Side-chain requirements for a minibinder against an archaeal nucleoside phosphorylase

The surface covered by the binder on this archaeal nucleoside phosphorylase is centred on a β-strand whose backbone is available for pairing. Hydrophobic side chains from the neighbouring helices flank the strand, and polar and charged residues border the site. The binder is a 63-residue miniprotein. All structures and all effects on binding described here are computed, and none has been measured in the laboratory.

Target sequence: MMGEAGSITPTCTIGDIFLPTWGLREEGTSYHYLSPDIQPSPSNELLTSLRHGLRELKVEWQEGGIWTIDAPFRETFEKIAAYADHDVGAVEMESSALMSIAMYRNVDFAAILAISDELYDKTWTPGFGSEQLKRSKDVIVETIRKVF

Starting binder sequence: MVVILRNKKGRLVILDFDDGDIKLVEVIDKDDDDDDDDDDLKELLEIVFEAFGGSDIEVIENN

Structure prediction before any mutation:
Amino acid sequence: MMGEAGSITPTCTIGDIFLPTWGLREEGTSYHYLSPDIQPSPSNELLTSLRHGLRELKVEWQEGGIWTIDAPFRETFEKIAAYADHDVGAVEMESSALMSIAMYRNVDFAAILAISDELYDKTWTPGFGSEQLKRSKDVIVETIRKVF
Amino acid sequence: MVVILRNKKGRLVILDFDDGDIKLVEVIDKDDDDDDDDDDLKELLEIVFEAFGGSDIEVIENN
Repeated sequence: MMGEAGSITPTCTIGDIFLPTWGLREEGTSYHYLSPDIQPSPSNELLTSLRHGLRELKVEWQEGGIWTIDAPFRETFEKIAAYADHDVGAVEMESSALMSIAMYRNVDFAAILAISDELYDKTWTPGFGSEQLKRSKDVIVETIRKVF
Repeated sequence: MVVILRNKKGRLVILDFDDGDIKLVEVIDKDDDDDDDDDDLKELLEIVFEAFGGSDIEVIENN
């Protein structure tokens, strides 16, 4: 996992824009900053801004939990199936740690990303270099510039 | 993955997490010539350093 996000559900495909709304903590860093009983989440205000920008551009997007893992070679098909059942749309390596540290420091955080690969149905489908991913990355830049 | 961080004063940074690199894309400041600009930037970037322990961060100039 190289800084992009892999979809773990068939509702999110390569090039889809994804807004994490909470973090599934499968990494060690967040536990130094946030009680195990608290779900990491982005700032509602920043999320609302991103949603507004996407709506203004007439862009569709997906929302849901983001699975953050610090051992990407352990993205097993068993974990993928289990987490997809719990409103988790994608997997990557950064978000729950960043959410947790931001919450600890009273700093607002949000993320917006494009799905770069698909990990559902016991297969891996890379989308790196695809035209839909390139277009979605451009849309993300356009959204950021419109809102901020 | 694009990440937005914003402090209580409204200082905002935009970071692009791409292929194991972290690139600072933009710094947005609502106050011109504020003495606190460097401290606010440090506060926000420390979130990233705390998470990843000295990952390479490239600064991308924005006009």

In the starting design, the binder's first strand pairs with the target strand through backbone hydrogen bonds from V2, I4 and R6 to target I112, A110 and D108. On one face, binder V2, I4, L12 and I14 cover a patch that includes target L46, L50, I140, I144 and F148. On the other, binder V3, L5 and the helix meet target L98, I101, V107 and F109, while binder E50 reaches target Y33 and R105. Each variant is made from, and compared with, the best design so far, called the reference. Mutations always belong to the binder, as do residues not labelled as the target's.

1. With I4K, I47V and V48R, predicted binding is far weaker than for the starting design. I4 normally sits among target L46, L50, I144 and F148, and the helix residue I47 lies against target I101 and R105. The variant cannot be placed reliably, so its contacts are unknown. Burying a charged lysine in a hydrophobic patch is a plausible cause, although the helix mutations may contribute.

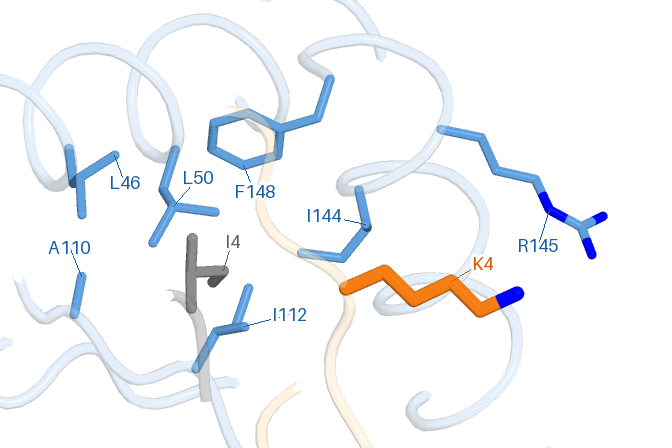
I4K overlaid on the reference pose near target L46, L50, I144 and F148, with the old side chain in gray, the new in orange and target residues in blue. Dashes in these pictures mark polar contacts in a single prediction; only those that persist from model to model count as bonds in the text.

2. I4L, K8R and F52Y leave predicted binding about the same, and the reference stands. L4 keeps the backbone bond to target A110 but, of its hydrophobic partners, retains only target F148. In the loop, R8 leaves target N106, while in the helix Y52 exchanges target E94 and L98 for target M2. Leucine appears tolerable at position 4 despite its reduced packing.

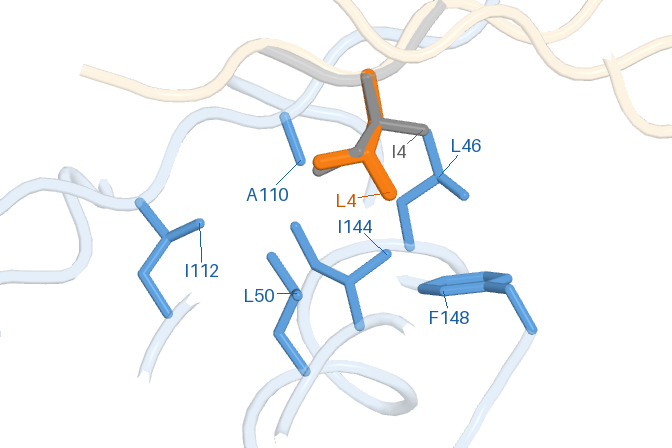
I4L among target L46, L50, A110, I144 and F148.

3. The combination of V3I, K8R and L44V is expected to hurt binding greatly. I3 adds target L98 and A111 to its contact with target F109, but the shorter V44 no longer reaches target V107, and R8 only grazes target N106. Since K8R is tolerated in variant 2, lost helix packing is a reasonable, though unproven, explanation.

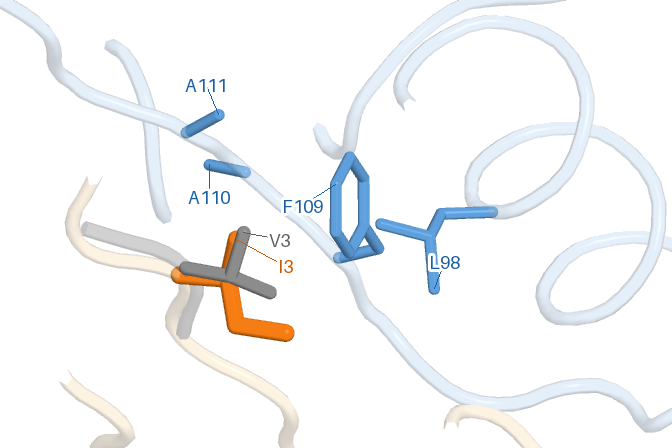
V3I beside target L98, F109 and A111.

4. Together, V3I, E26K and F52L are expected to help, and all three pass into a new reference. The extra carbon of I3 lets it reach target L98 as well as F109. K26, on the third strand, now brushes target F148, while L52 gives up the phenylalanine's packing against target E94 and L98. Elsewhere, I14 gains target F148 and A51 gains target A97. Hydrophobic packing may be better distributed, but V3I also occurs in variant 3 and cannot be credited alone.

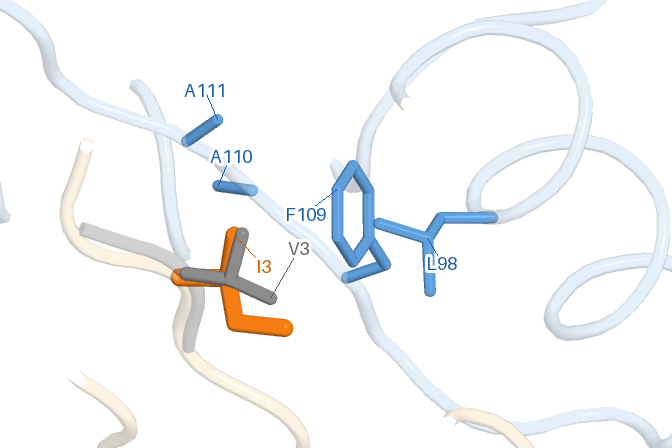
V3I with target L98, F109, A110 and A111.

5. Predicted binding is essentially unchanged by F17L, D18E and L52V, which are not retained. On the second strand, L17 loses target M2, and E18 preserves the salt bridge to target K137 but approaches the like charge of target E4. V52 settles against target E94. Small gains and losses may cancel here.

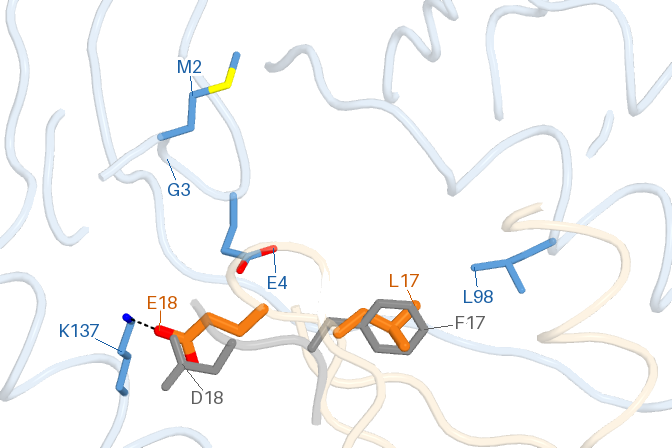
D18E and F17L near target M2, E4, L98 and K137.

6. V2T, L12I and I22Y are expected neither to help nor to hurt, so the reference is kept. T2 maintains the backbone bond to target I112 and packing with target I112 and I144, losing target I140. I12 still meets target F148, whereas Y22 leaves target M2. Threonine shares valine's β-branched shape, which may explain its acceptance in the strand.

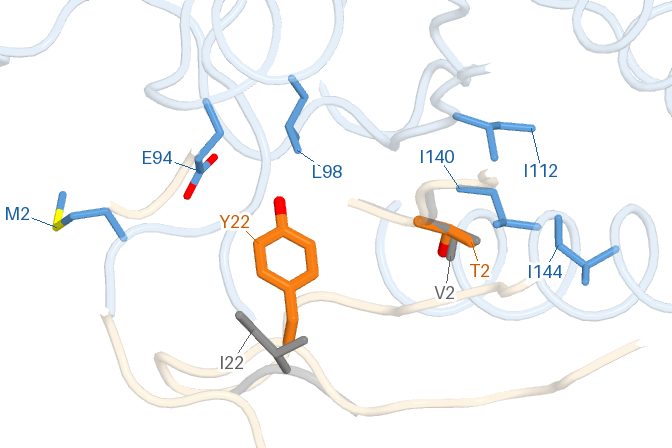
V2T and I22Y with target M2, E94, L98, I112, I140 and I144.

7. For L5K, R6E and V48E, predicted binding is much weaker. In the reference, L5 rests on target V107 and F109, and R6 forms salt bridges with target E45 and D108. No dependable arrangement emerges for the variant. Lysine would bring charge into a hydrophobic contact, and glutamate at position 6 would face acidic partners; either could disturb the strand pairing.

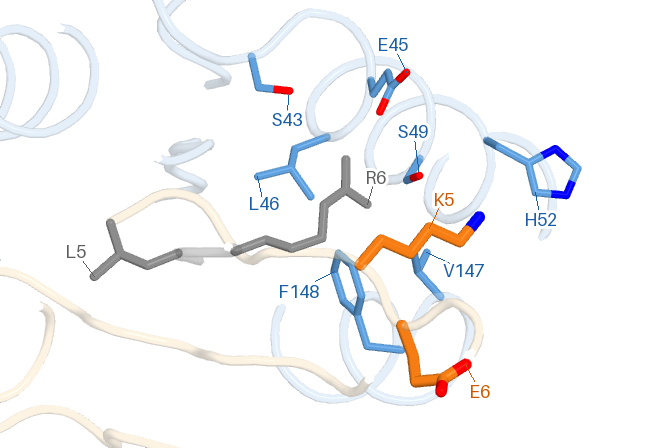
L5K and R6E overlaid on the reference pose, with target E45, L46 and F148 among the residues drawn.

8. L5F, E50D and S55V are expected to hurt severely. Beforehand, L5 contacts target V107 and F109, E50 engages target Y33, I101 and R105, and the loop residue S55 has no stable partner. The variant's placement is too uncertain to assign new contacts. One possibility is that a rigid aromatic ring does not fit the space that leucine occupies.

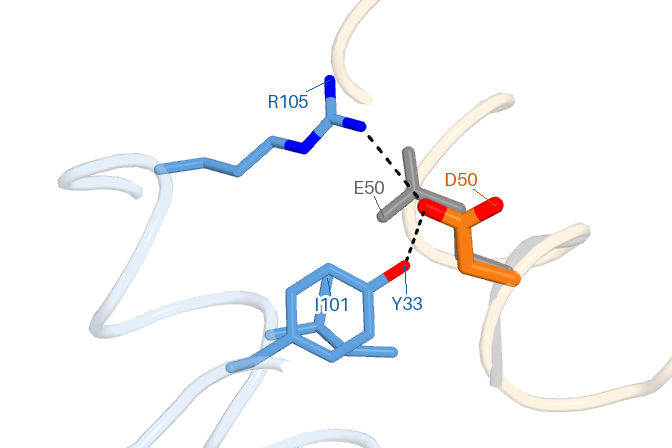
E50D beside target Y33, I101 and R105.

9. Introducing V2M, I4R and K8N makes predicted binding far weaker. The mutations affect the contacts of V2 with target I112, I140 and I144, of I4 with its hydrophobic patch, and of K8 with target N106. As in variant 1, a positive charge at position 4 accompanies a complex that cannot be modelled with confidence, suggesting that this position needs a nonpolar side chain.

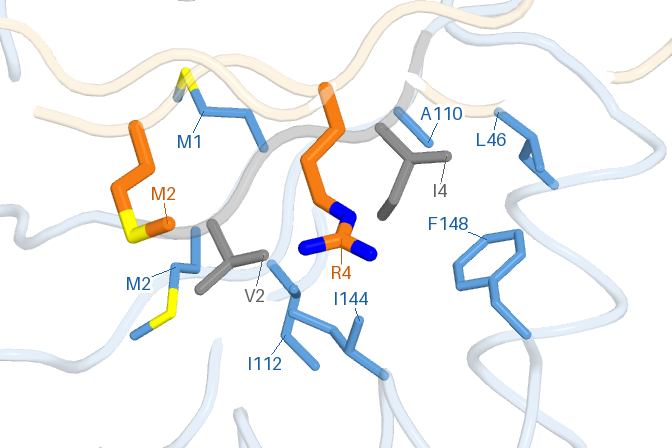
I4R and V2M with target L46, A110, I112, I144 and F148.

10. With R11D, D39E and E50D, predicted binding is stronger, and this variant becomes the reference. Positions 11 and 39 make no lasting target contact before or after. D50 keeps the hydrogen bond to target Y33 and the salt bridge to target R105, though not the packing on target I101. E46 gains its own bridge to target R105, and K26 replaces I28 against target F148. Paired acids around the arginine may account for the gain, but no mutation is isolated. The result also points away from E50D as the sole cause of the loss in variant 8.

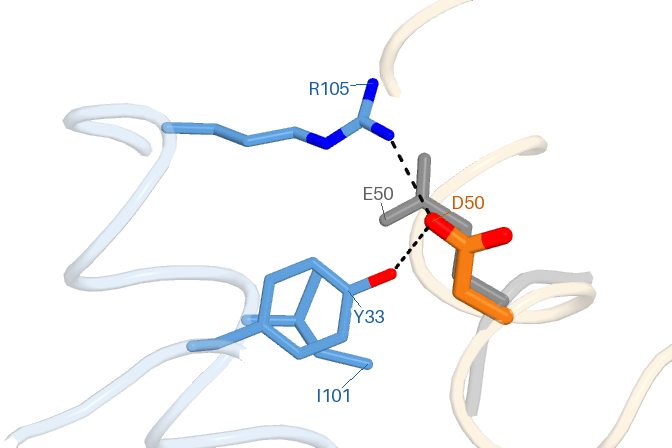
E50D and target residues Y33, I101 and R105.

11. L5E, E46A and D50M are expected to hurt binding substantially. They remove both carboxylates that pair with target R105 and put a charge where L5 meets target V107 and F109. Either change could be costly, but without a trustworthy model of the complex their effects remain conjectural.

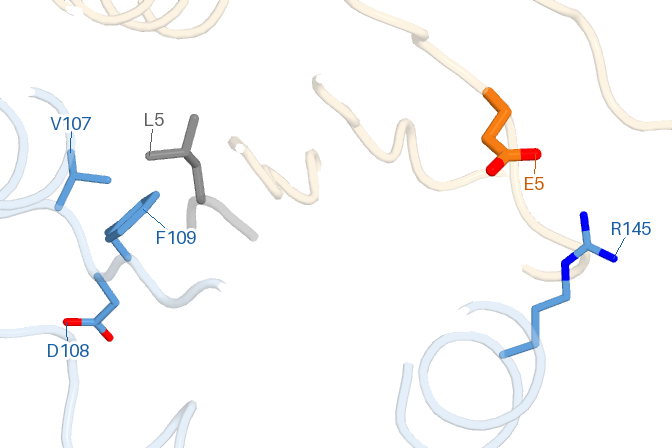
L5E overlaid on the reference pose near target V107, D108 and F109.

12. After I14V, I28F and E43D, predicted binding is weaker. On the second strand, the smaller V14 holds target I144 but loses target F148. F28 and D43 lose only marginal contacts, with target F148 and R105 respectively. Thinner coverage of target F148 is the most direct interpretation.

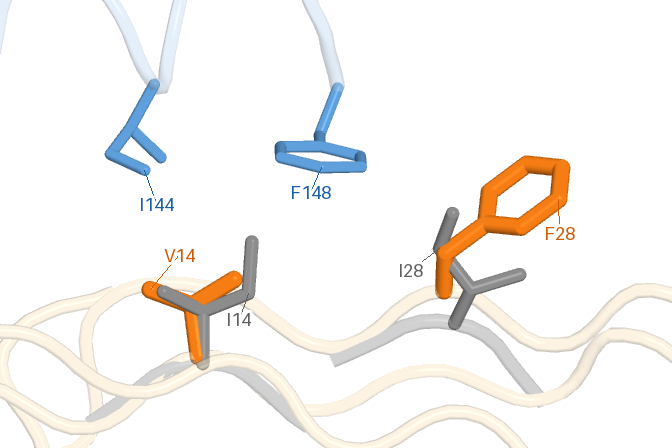
I14V and I28F beside target I144 and F148.

13. The variant carrying K8T, I14M and D50A has far weaker predicted binding. Its position on the target is unresolved, so only the reference offers clues. Threonine cannot reproduce the salt bridge from K8 to target D108, and alanine cannot make the polar bonds from D50 to target Y33 and R105. Methionine may also fit target I144 and F148 less well than I14 does.

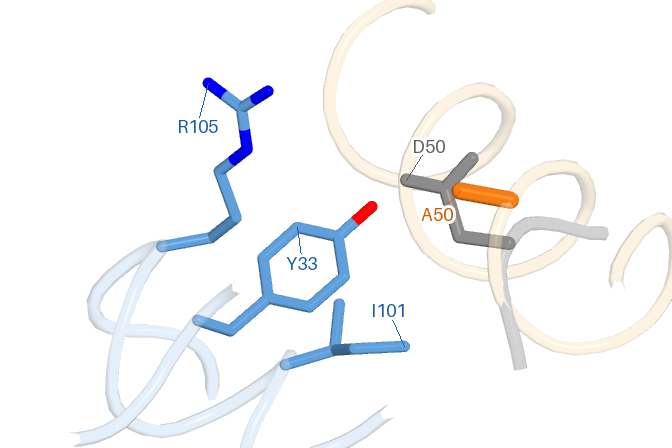
D50A near target Y33, I101 and R105.

14. V2N, L44F and I47F are expected to hurt by a wide margin. N2 retains its backbone bond to target I112 but no longer packs against that residue. F44 still meets target V107, while F47 keeps target I101 and R105 and loses target V107. I4 also loses target I144, and the bridge from E46 to target R105 disappears. The bulky rings may shift the helix, and asparagine probably suits the strand less well than valine or threonine.

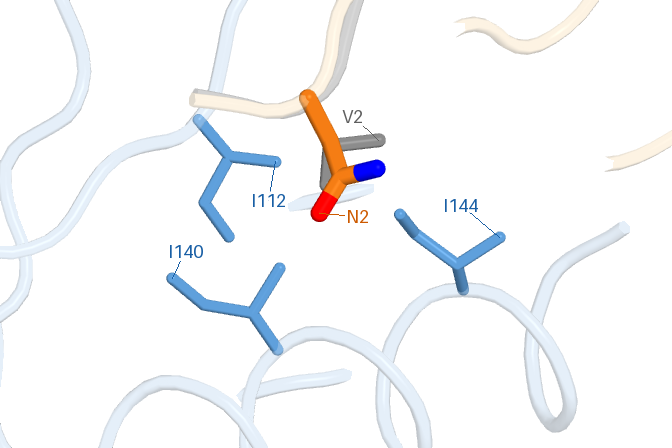
V2N among target I112, I140 and I144.

15. I3V, I4F and A51P give much weaker predicted binding. No reliable complex is obtained. V3 merely restores the starting residue, so suspicion falls on the other mutations. Phenylalanine may overfill the space that I4 occupies among target L46, L50, I144 and F148, and proline may distort the helix where A51 lies against target A97 and L98.

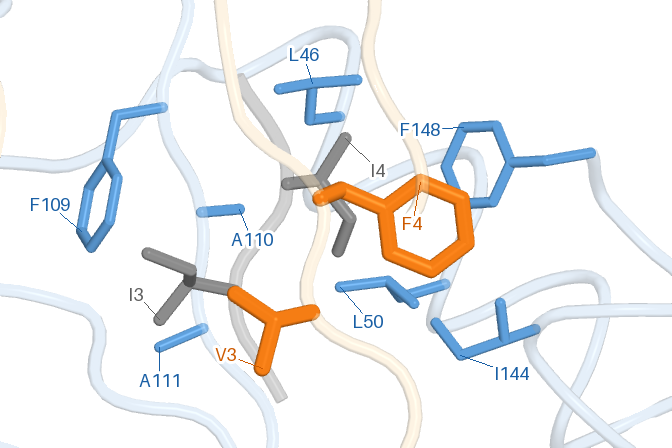
I4F and I3V overlaid on the reference pose among target L46, L50, F109, I144 and F148.

16. F17I, D40S and G54P have no appreciable effect on predicted binding and are not carried forward. I17 keeps the contact with target M2 and adds target G3, while D19 and G20 gain backbone bonds to target M2 as I22 and L52 withdraw from it. Positions 40 and 54 remain without steady partners. The target's N-terminal segment seems to accept several arrangements.

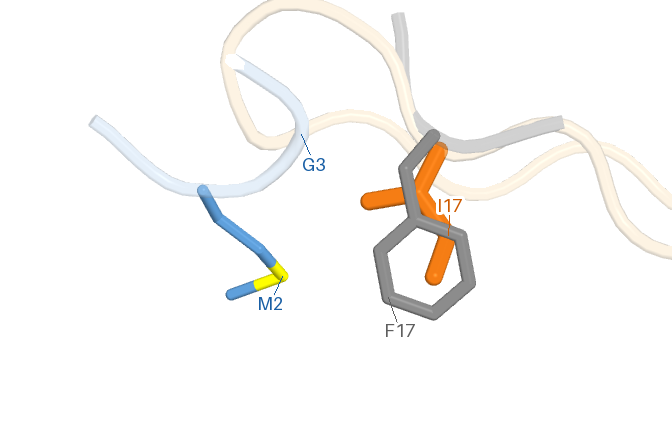
F17I beside target M2 and G3.

17. The set L12K, F17I and E46D is expected to hurt. K12 still lies against target F148, but the shorter D46 loses the salt bridge to target R105. I17 trades target M2 for glancing contacts, and D18 loses its bridge to target K137. Because F17I is tolerated in variant 16, the shortened acid or the new charge beside target F148 is the likelier cause.

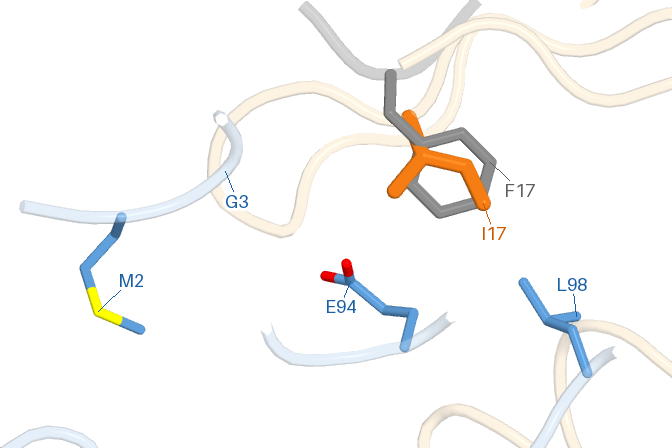
F17I with target M2, G3, E94 and L98.

18. With M1G, R6H and L52M, predicted binding becomes weaker. G1 and H6 preserve their backbone bonds, to target G3 and D108. However, glycine loses the packing of M1 against target G3, E94, A111 and L113, and histidine loses the bridge to target E45 and the contact with target L46. M52 adds target E94. The side chains at the strand's ends thus appear to contribute beyond backbone pairing.

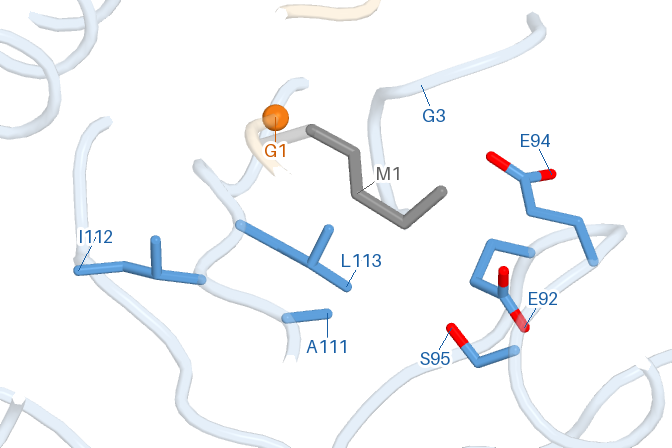
M1G near target G3, E94, A111 and L113.

19. L5I, I14F and D16H are expected to hurt markedly. I5 keeps target V107 but loses target F109, F14 retains target I144 and F148, and H16 loses a faint contact with target V141. Packing of V2 on target I112 and of L12 on target F148 also disappears, along with the bridge from K8 to target D108. Altered branching at position 5 or extra bulk at position 14 may displace neighbouring side chains.

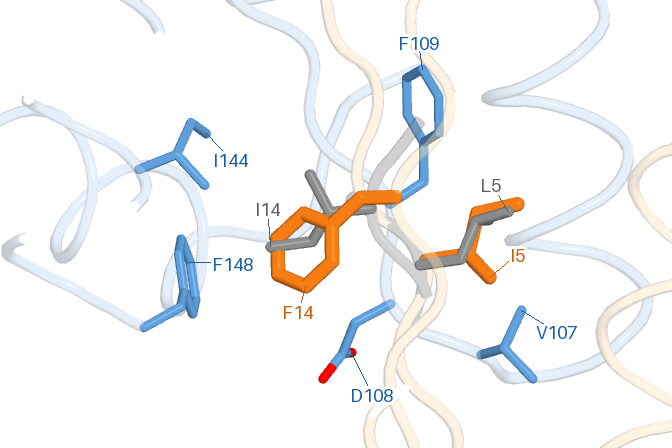
L5I and I14F with target V107, D108, F109, I144 and F148.

The best design overall is variant 10, which combines V3I, E26K and F52L with R11D, D39E and E50D. Its predicted binding is far stronger than that of the starting design, and its interface is modelled with confidence.

Final binder sequence: MVIILRNKKGDLVILDFDDGDIKLVKVIDKDDDDDDDDEDLKELLEIVFDALGGSDIEVIENN

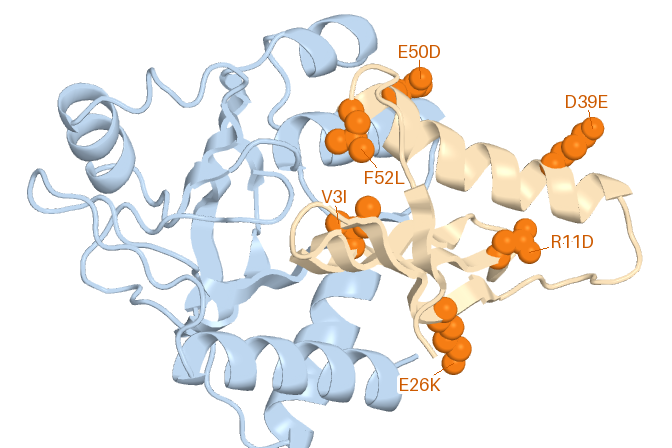
The final complex, with the target in pale blue, the binder in pale orange and side chains that differ from the start as orange spheres.

Because the mutations come in groups, the preferences of individual positions are inferred. The predictions favor a first strand that pairs with target D108, A110 and I112 and presents aliphatic side chains on both faces. This means valine or the similarly shaped threonine at position 2, isoleucine or valine at 3, isoleucine or leucine at 4, and leucine at 5, where every replacement tried accompanies a large predicted loss. Methionine at position 1 and arginine at 6 secure the ends, while L12 and I14 cover target F148.

On the helix, the predictions favor L44 and I47 against target V107 and I101, a small A51 beside target A97, and glutamate at 46 with aspartate at 50 around target R105, the aspartate also bonding to target Y33. Positions 17, 22 and 52 appear more permissive. The changes to avoid, on this computed evidence, are charges at positions 4 and 5, aromatic rings at 4, 5, 14, 44 and 47, shorter side chains at 14 and 44, proline within the helix, and loss of the salt bridges to target E45, R105 and D108.